Changing an antibody Fv against NrdH-redoxin

The target is NrdH-redoxin from a Flavobacteriales bacterium: MERIIMYGTTWCGDCVRAKAVFDHYKIDYDFVNIEEDEMAAKKVMEINNGKRVVPTLIIGKVPYTNPSYSELQELIQPYISKED

The starting Fv, with its heavy and light chains each numbered sequentially, is: VH: QVQLTESGPGLVAPSQSLSITCTVSGFSLTEYVVHWVRQPPGKGLEWLVVIYPNGKAYYNSALKSRLSISKDNSKSQVFLKMNSLQTDDTAMYYCARLEEDGYWGQGTTLTVSS VL: DIELTQSPATLSVTPGDSVSLSCRASQSIDADLHWYQQKSHESPRLLIKYAELLNSGIPSRFSGSGSGTDFTLSINSVETEDFGMYFCQQLYSAPYTFGGGTKLEIK

A model of the two together, with the target as the first chain:
Amino acid sequence: MERIIMYGTTWCGDCVRAKAVFDHYKIDYDFVNIEEDEMAAKKVMEINNGKRVVPTLIIGKVPYTNPSYSELQELIQPYISKED
Amino acid sequence: QVQLTESGPGLVAPSQSLSITCTVSGFSLTEYVVHWVRQPPGKGLEWLVVIYPNGKAYYNSALKSRLSISKDNSKSQVFLKMNSLQTDDTAMYYCARLEEDGYWGQGTTLTVSS
Amino acid sequence: DIELTQSPATLSVTPGDSVSLSCRASQSIDADLHWYQQKSHESPRLLIKYAELLNSGIPSRFSGSGSGTDFTLSINSVETEDFGMYFCQQLYSAPYTFGGGTKLEIK
């Protein structure tokens, strides 16, 4: 499966939530800090109709903008190891 | 690694101001928020304020008129000020990075007494 | 402000008992509820994040459940080291309030 990409910041509460979920289930993902990457920030805005919304996740090549805790739990089910 | 350390005056007279410093290491104040929390002797935890990387702050509603927070990113320091101290401001004062693994300083005691 | 009401205020148990501690929010906070343990003369220690996610290094006898307004911290087979104070905190909306605490003490 393709790796999950998270565009976000280290301090955004919803980004911290997504990170906590990934780390708990030991899901590998790439974190891209948009405060340090102007091109990534532009990409986030392109995905979100000009809005700089974080977290923006790429899961299976599909963007998901700031999913709720329950939506995130559903999205990650294919990535969860049985040994969690 | 991640550490937070509070330092303050210890003893202050009523009506004076509190000024305490949180010195952090193992992370950058440009990337993480810092919270202040206090605990009166034998009592529960009271959240005071948070400062964000961009300098924006949010305050405890009951204490907002007496609190201010600032930081110096280059010195890795966060500064808490509280005006018009009363004896019921006597407490242990903590700074913390609550997000992720929950890192807390050891706290610094403030006693407000004549 | 979001109020968190913890109950009971004190819970007296014998080591080996299983217990549940309650935290109730005055409005929905989704799953943004976090549990801390505080022993005498120590800083708080994060146990559970986002209502149910066990923090790194915390024993598996601790678990959390709930969403919305009603949350529970469970300790399966209490050990002598578990006695102390337990606080919940919401990080859903500032001000990021704490509950009043539950004291877990030996019977």

All structures and binding outcomes here are computed predictions, with no experiments behind them.

The first variant combines heavy Y32F and light E52L. Heavy Y32 has no steady target contact, while light E52 lies against target Y69 and hydrogen-bonds to it. Is this variant worth synthesizing for tighter binding?

No, it is predicted to bind far worse, and the starting design remains the running best. No reliable bound structure emerges. Leucine cannot keep the hydrogen bond to target Y69, a plausible cause, though the heavy change may contribute.

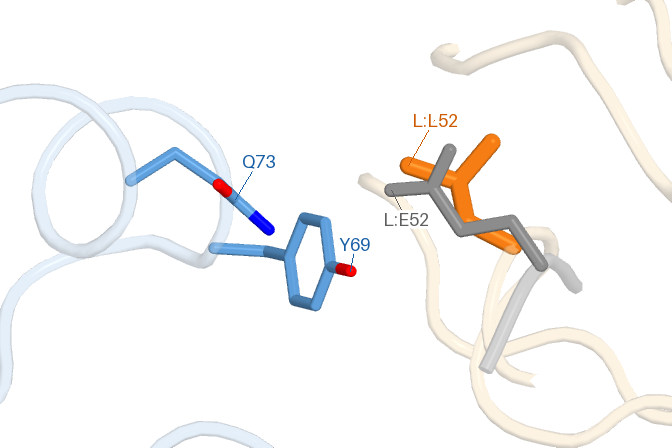
Light E52L is shown near target Y69 and Q73, with the old side chain gray, the new one orange and the target residues blue. The close-ups each come from a single predicted structure, whose polar contacts are dashed; only those that persist from model to model count as bonds in the text.

Heavy V33 only grazes target W11, and heavy Y52 rests against it. Is it true that heavy V33N with heavy Y52E changes binding very little?

False; predicted binding improves, and this becomes the running best. Heavy N33 hydrogen-bonds to the backbone of target W11, while heavy E52 still packs against that residue. An amide can pair with exposed loop backbone as valine cannot, which may explain the gain, but neither change is tested alone.

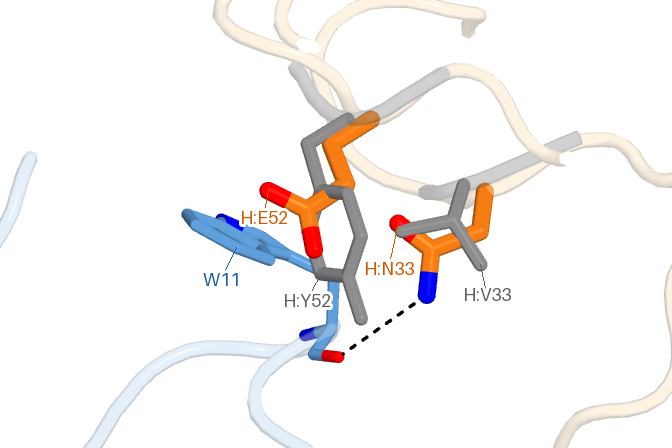
Heavy V33N and Y52E are shown beside target W11.

Heavy N54 brushes target W11. Light Y50 packs against target R17 and A20 and hydrogen-bonds to the R17 backbone. Does a variant with heavy N54G and light Y50H show enhanced affinity over the running best?

No, predicted affinity is greatly diminished, and both changes are dropped. The Fv cannot be placed with confidence. Histidine may be too short to replace tyrosine against the target helix, and glycine may loosen CDR-H2.

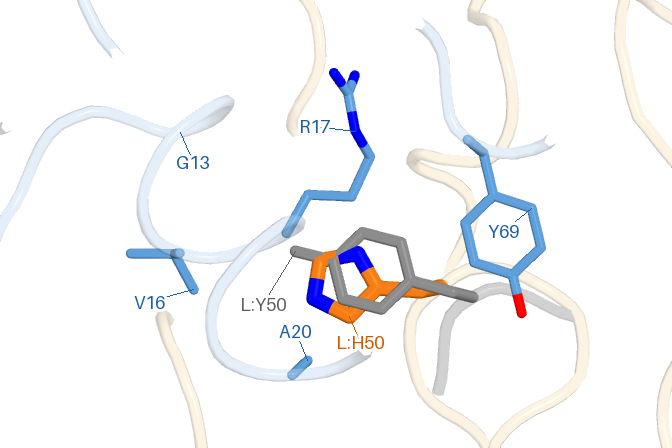
Light Y50H is shown with target G13, V16, R17, A20 and Y69.

Light Y50T and light L54Y both fall in CDR-L2, where Y50 contacts target R17 and A20, and L54 just reaches target H24. After these changes, how well does the Fv bind?

Probably far less well, so the running best stands. Light T50 lies against target R17 and Y69 but loses A20 and the backbone hydrogen bond, and light Y54 still hardly meets target H24. Elsewhere, heavy E100 gains contact with target V16, light D30 hydrogen-bonds to the backbone of target Y69, and light D32 nears the like-charged target D14. The new contacts apparently cannot make up for the missing aromatic ring.

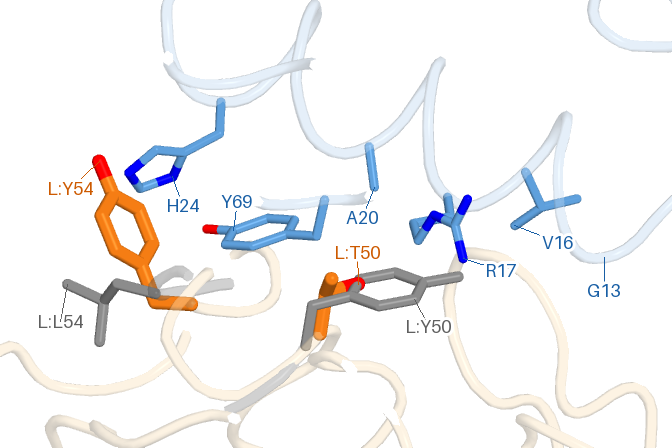
Light Y50T and L54Y are shown with target G13, V16, R17, A20, H24 and Y69.

Heavy E100, in CDR-H3, leans on target K19, and light L53 sits against target V21 and H24. What effect do heavy E100D and light L53Y together have on binding?

The predicted effect is strongly unfavorable, and neither is kept. With no trustworthy complex, the cause is uncertain: tyrosine may be too bulky for the leucine's place on the helix, or the shorter aspartate may fall away from target K19.

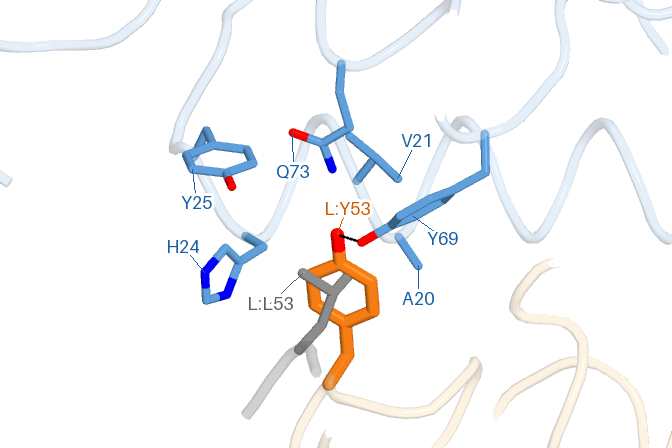
Light L53Y is shown among target A20, V21, H24, Y25, Y69 and Q73.

Heavy N54 makes only glancing contact with target W11, and heavy E99 lies against target V16. Do heavy N54H and heavy E99G make this a better binder?

Yes, they are predicted to, and both join the running best. Heavy H54 packs against target W11 and hydrogen-bonds to target E35, while heavy G99 scarcely reaches target V16. Light L53 adds contact with target Y25, and heavy E100 meets target A20, although it also nears the like-charged target D23. Histidine plausibly suits its site by offering both a ring and a hydrogen-bond donor. Removing a charge beside the nonpolar valine may help too.

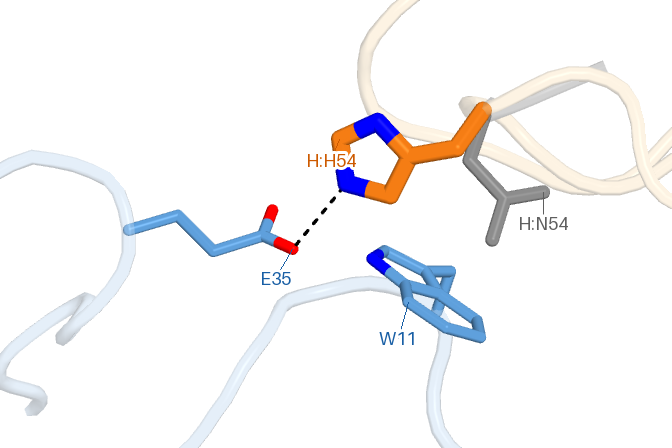
Heavy N54H is shown beside target W11 and E35.

In CDR-H1, heavy E31 makes a backbone hydrogen bond to target T10 and sits near the negative target E36. Heavy Y32 now skims target T10 and W11. Is a variant with heavy E31L and heavy Y32I worth synthesizing for tighter binding?

Yes, it is likely worth it: predicted binding improves, making this the running best. Heavy L31 keeps the hydrogen bond and also packs against target T10, which heavy I32 only grazes. Light D32 gains a salt bridge to target R17, light D30 hydrogen-bonds to the backbone of target Y69, and heavy E100 leaves target K19. Trading charge repulsion for nonpolar contact is a reasonable explanation, though the two changes cannot be separated.

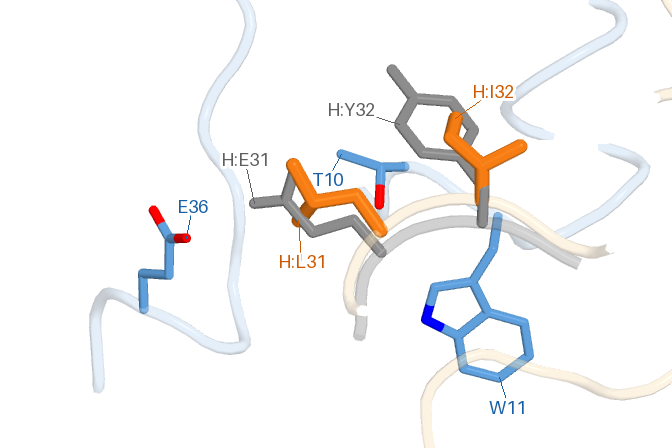
Heavy E31L and Y32I are shown with target T10, W11 and E36.

Heavy H54 lies against target W11 and E35, hydrogen-bonding to the latter, while heavy E100 now only brushes target V16. Is it true that heavy H54Y with heavy E100D changes binding very little?

False; predicted binding deteriorates, and the running best is unchanged. Heavy Y54 makes the same kinds of contact as histidine, and heavy D100 still brushes target V16, so the contacts do not explain the loss.

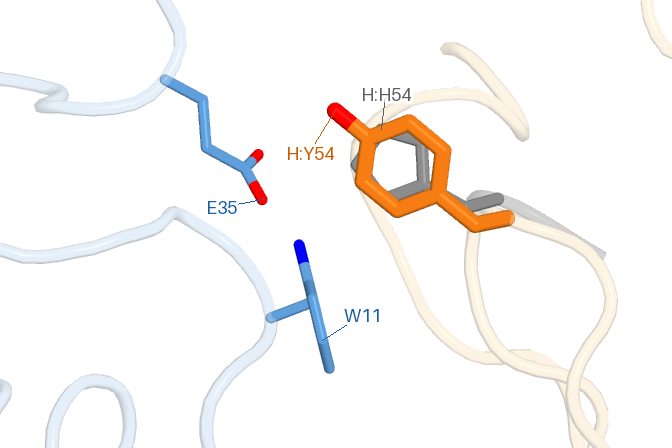
Heavy H54Y is shown next to target W11 and E35.

In CDR-L1, light D30 and D32 both form salt bridges with target R17. Light D30 also hydrogen-bonds to the backbone of target Y69, and light D32 lies near the like-charged target D14. Does light D30E with light D32M enhance affinity?

No, modelled affinity is diminished, and the variant is set aside. Light E30 keeps its salt bridge but loses the backbone bond, and light M32 merely rests against target R17. The lost polar contacts seem to outweigh any relief from repulsion.

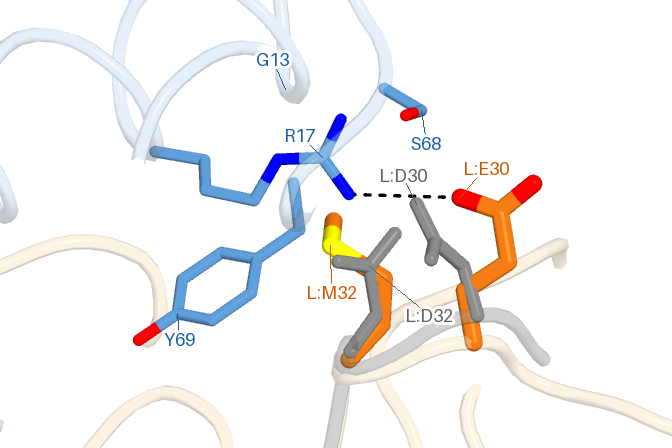
Light D30E and D32M are shown with target G13, R17, S68 and Y69.

Light D30E and light D32L replace the same two aspartates that pair with target R17. How well does the Fv bind afterward?

Probably far less well than the running best, which stays. No dependable binding position is found. This variant differs from the previous one only at light 32, so leucine appears less tolerated there than methionine, perhaps because a branched side chain adapts less easily to the arginine.

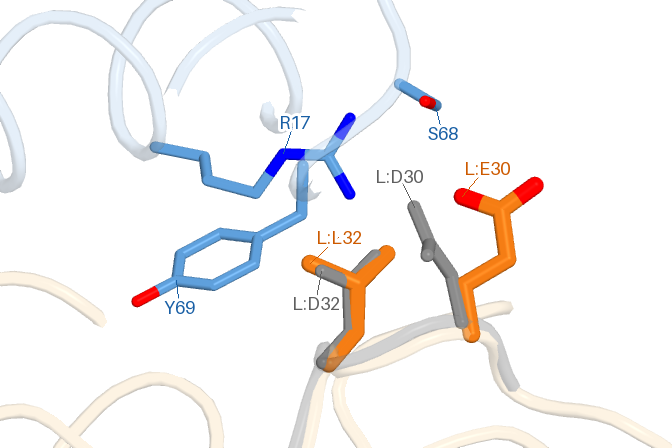
Light D30E and D32L are laid onto the earlier design's pose beside target R17, S68 and Y69.

Light D32 pairs with target R17 near target D14, and light E52 packs against and hydrogen-bonds to target Y69. How would you characterize the effect of light D32N with light E52D?

It is strongly unfavorable in the prediction, and neither change is carried forward. The bound arrangement is too uncertain to read. Both changes look conservative, but asparagine gives up the charge needed for a salt bridge, and aspartate may not reach target Y69.

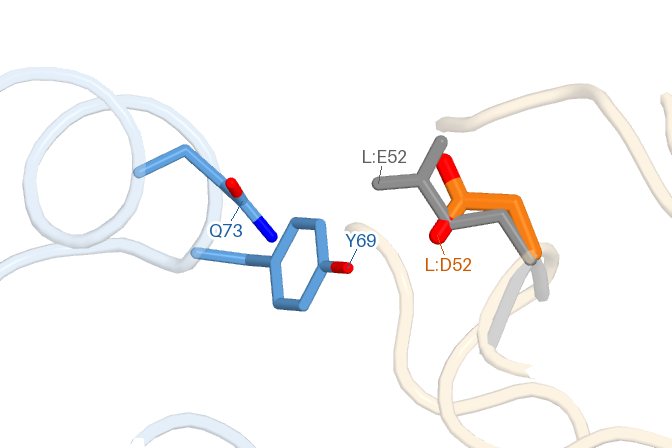
Light E52D is overlaid on the earlier design's pose near target Y69 and Q73.

Light D30 engages target R17 and the Y69 backbone, while light Y50 now rests against target R17, A20 and Y69. Do light D30Y and light Y50W make a better binder?

No, they are predicted to make a far worse one, and the running best holds. There is no credible complex to inspect. Tyrosine cannot supply the salt bridge, and tryptophan may crowd the target helices.

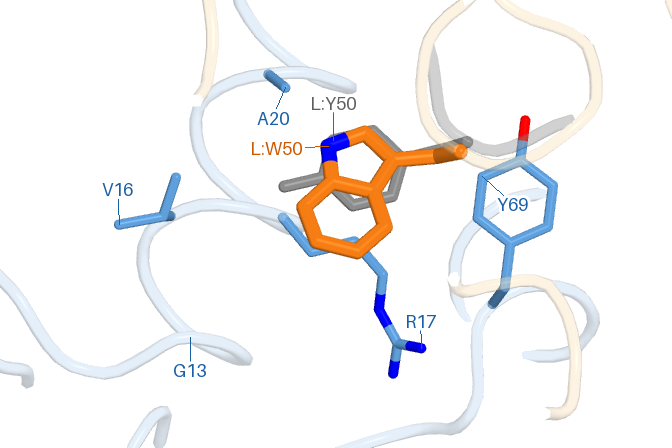
Light Y50W is laid onto the earlier design's pose among target G13, V16, R17, A20 and Y69.

Heavy L31 holds target T10 through packing and a backbone hydrogen bond, and light L53 nestles against target V21, H24 and Y25. Is a variant with heavy L31F and light L53R worth making for tighter binding?

No, it probably binds far worse, so both leucines stay. The prediction settles on no clear pose. Arginine would bring a long, charged side chain into a largely nonpolar patch, and phenylalanine may fit poorly beside target T10.

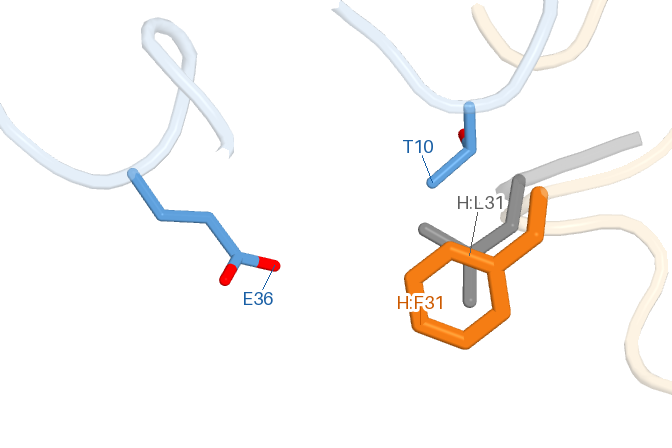
Heavy L31F is overlaid on the earlier design's pose beside target T10 and E36.

Heavy E100 hardly meets target V16, whereas light Y50 lies against target R17, A20 and Y69. Is it true that heavy E100W with light Y50R changes binding very little?

False; predicted binding deteriorates sharply, and the variant is dropped. Its placement on the target is unreliable. Arginine at light 50 could repel target R17, and the added bulk in CDR-H3 may also interfere.

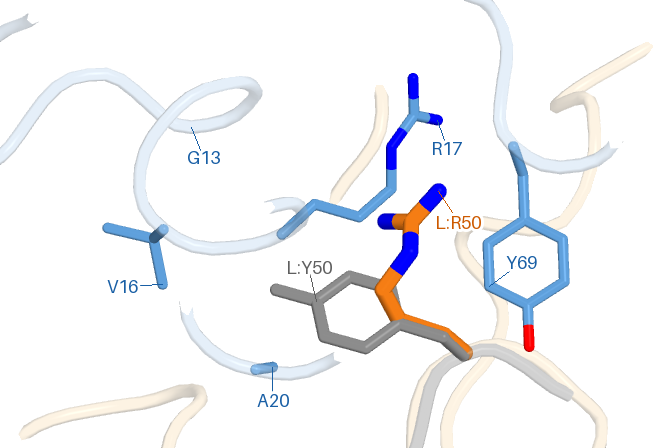
Light Y50R is laid onto the earlier design's pose with target G13, V16, R17, A20 and Y69.

Light A31 sits against target Y69, which light Y50 also touches along with target R17 and A20. Does light A31V with light Y50D enhance affinity over the running best?

No, expected affinity is greatly diminished, and neither change is kept. No convincing bound structure results. Aspartate lacks tyrosine's broad packing surface, which may matter more than any attraction to target R17, and valine may crowd target Y69.

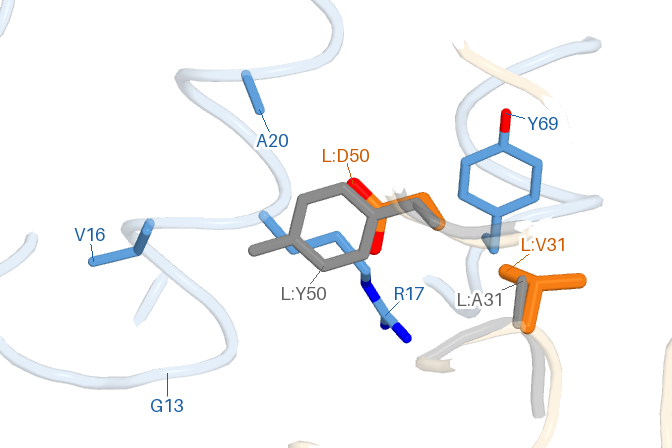
Light Y50D and A31V are overlaid on the earlier design's pose with target G13, V16, R17, A20 and Y69.

The best design overall carries heavy E31L, Y32I, V33N, Y52E, N54H and E99G, with the light chain unchanged. It has a confidently modelled interface and is predicted to bind far better than the start: VH: QVQLTESGPGLVAPSQSLSITCTVSGFSLTLINVHWVRQPPGKGLEWLVVIEPHGKAYYNSALKSRLSISKDNSKSQVFLKMNSLQTDDTAMYYCARLGEDGYWGQGTTLTVSS VL: DIELTQSPATLSVTPGDSVSLSCRASQSIDADLHWYQQKSHESPRLLIKYAELLNSGIPSRFSGSGSGTDFTLSINSVETEDFGMYFCQQLYSAPYTFGGGTKLEIK

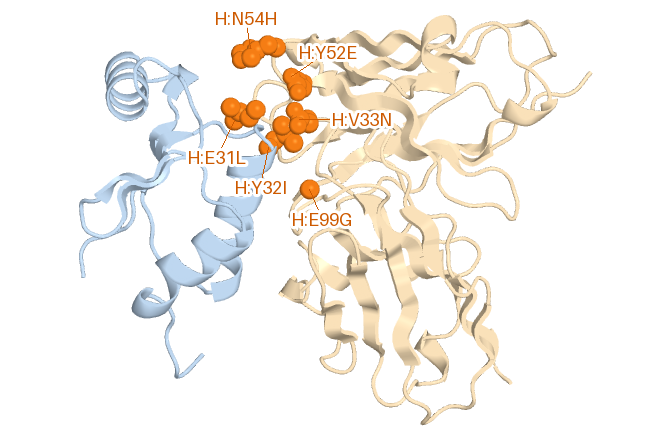
The whole final complex is shown with the target pale blue, the binder pale orange and the side chains that differ from the start as orange spheres.

Around the target's T10 and W11 loop, the predictions favor packing combined with well-placed hydrogen bonds. Heavy L31 supplies a nonpolar side chain, heavy N33 an amide for the backbone, and heavy E52 and P53 surfaces for the tryptophan. Heavy H54 adds a small polar ring that also reaches target E35. Acids at heavy 31 and 99, beside target E36 and V16, seem best avoided. Because changes come in pairs, these single-position preferences are inferences.

Along the target's helices, the predictions favor the original light chain. That means short acids at light 30 and 32 for target R17, a small A31 and a full-length E52 for target Y69, and a nonpolar L53 for target V21, H24 and Y25. They also favor tyrosine at light 50, since every variant replacing it, whether with something smaller, larger or charged, is predicted to bind far worse. The changes to avoid here are those that remove the acids around target R17, alter the reach of hydrogen-bonding side chains, or add bulk where the light chain already packs.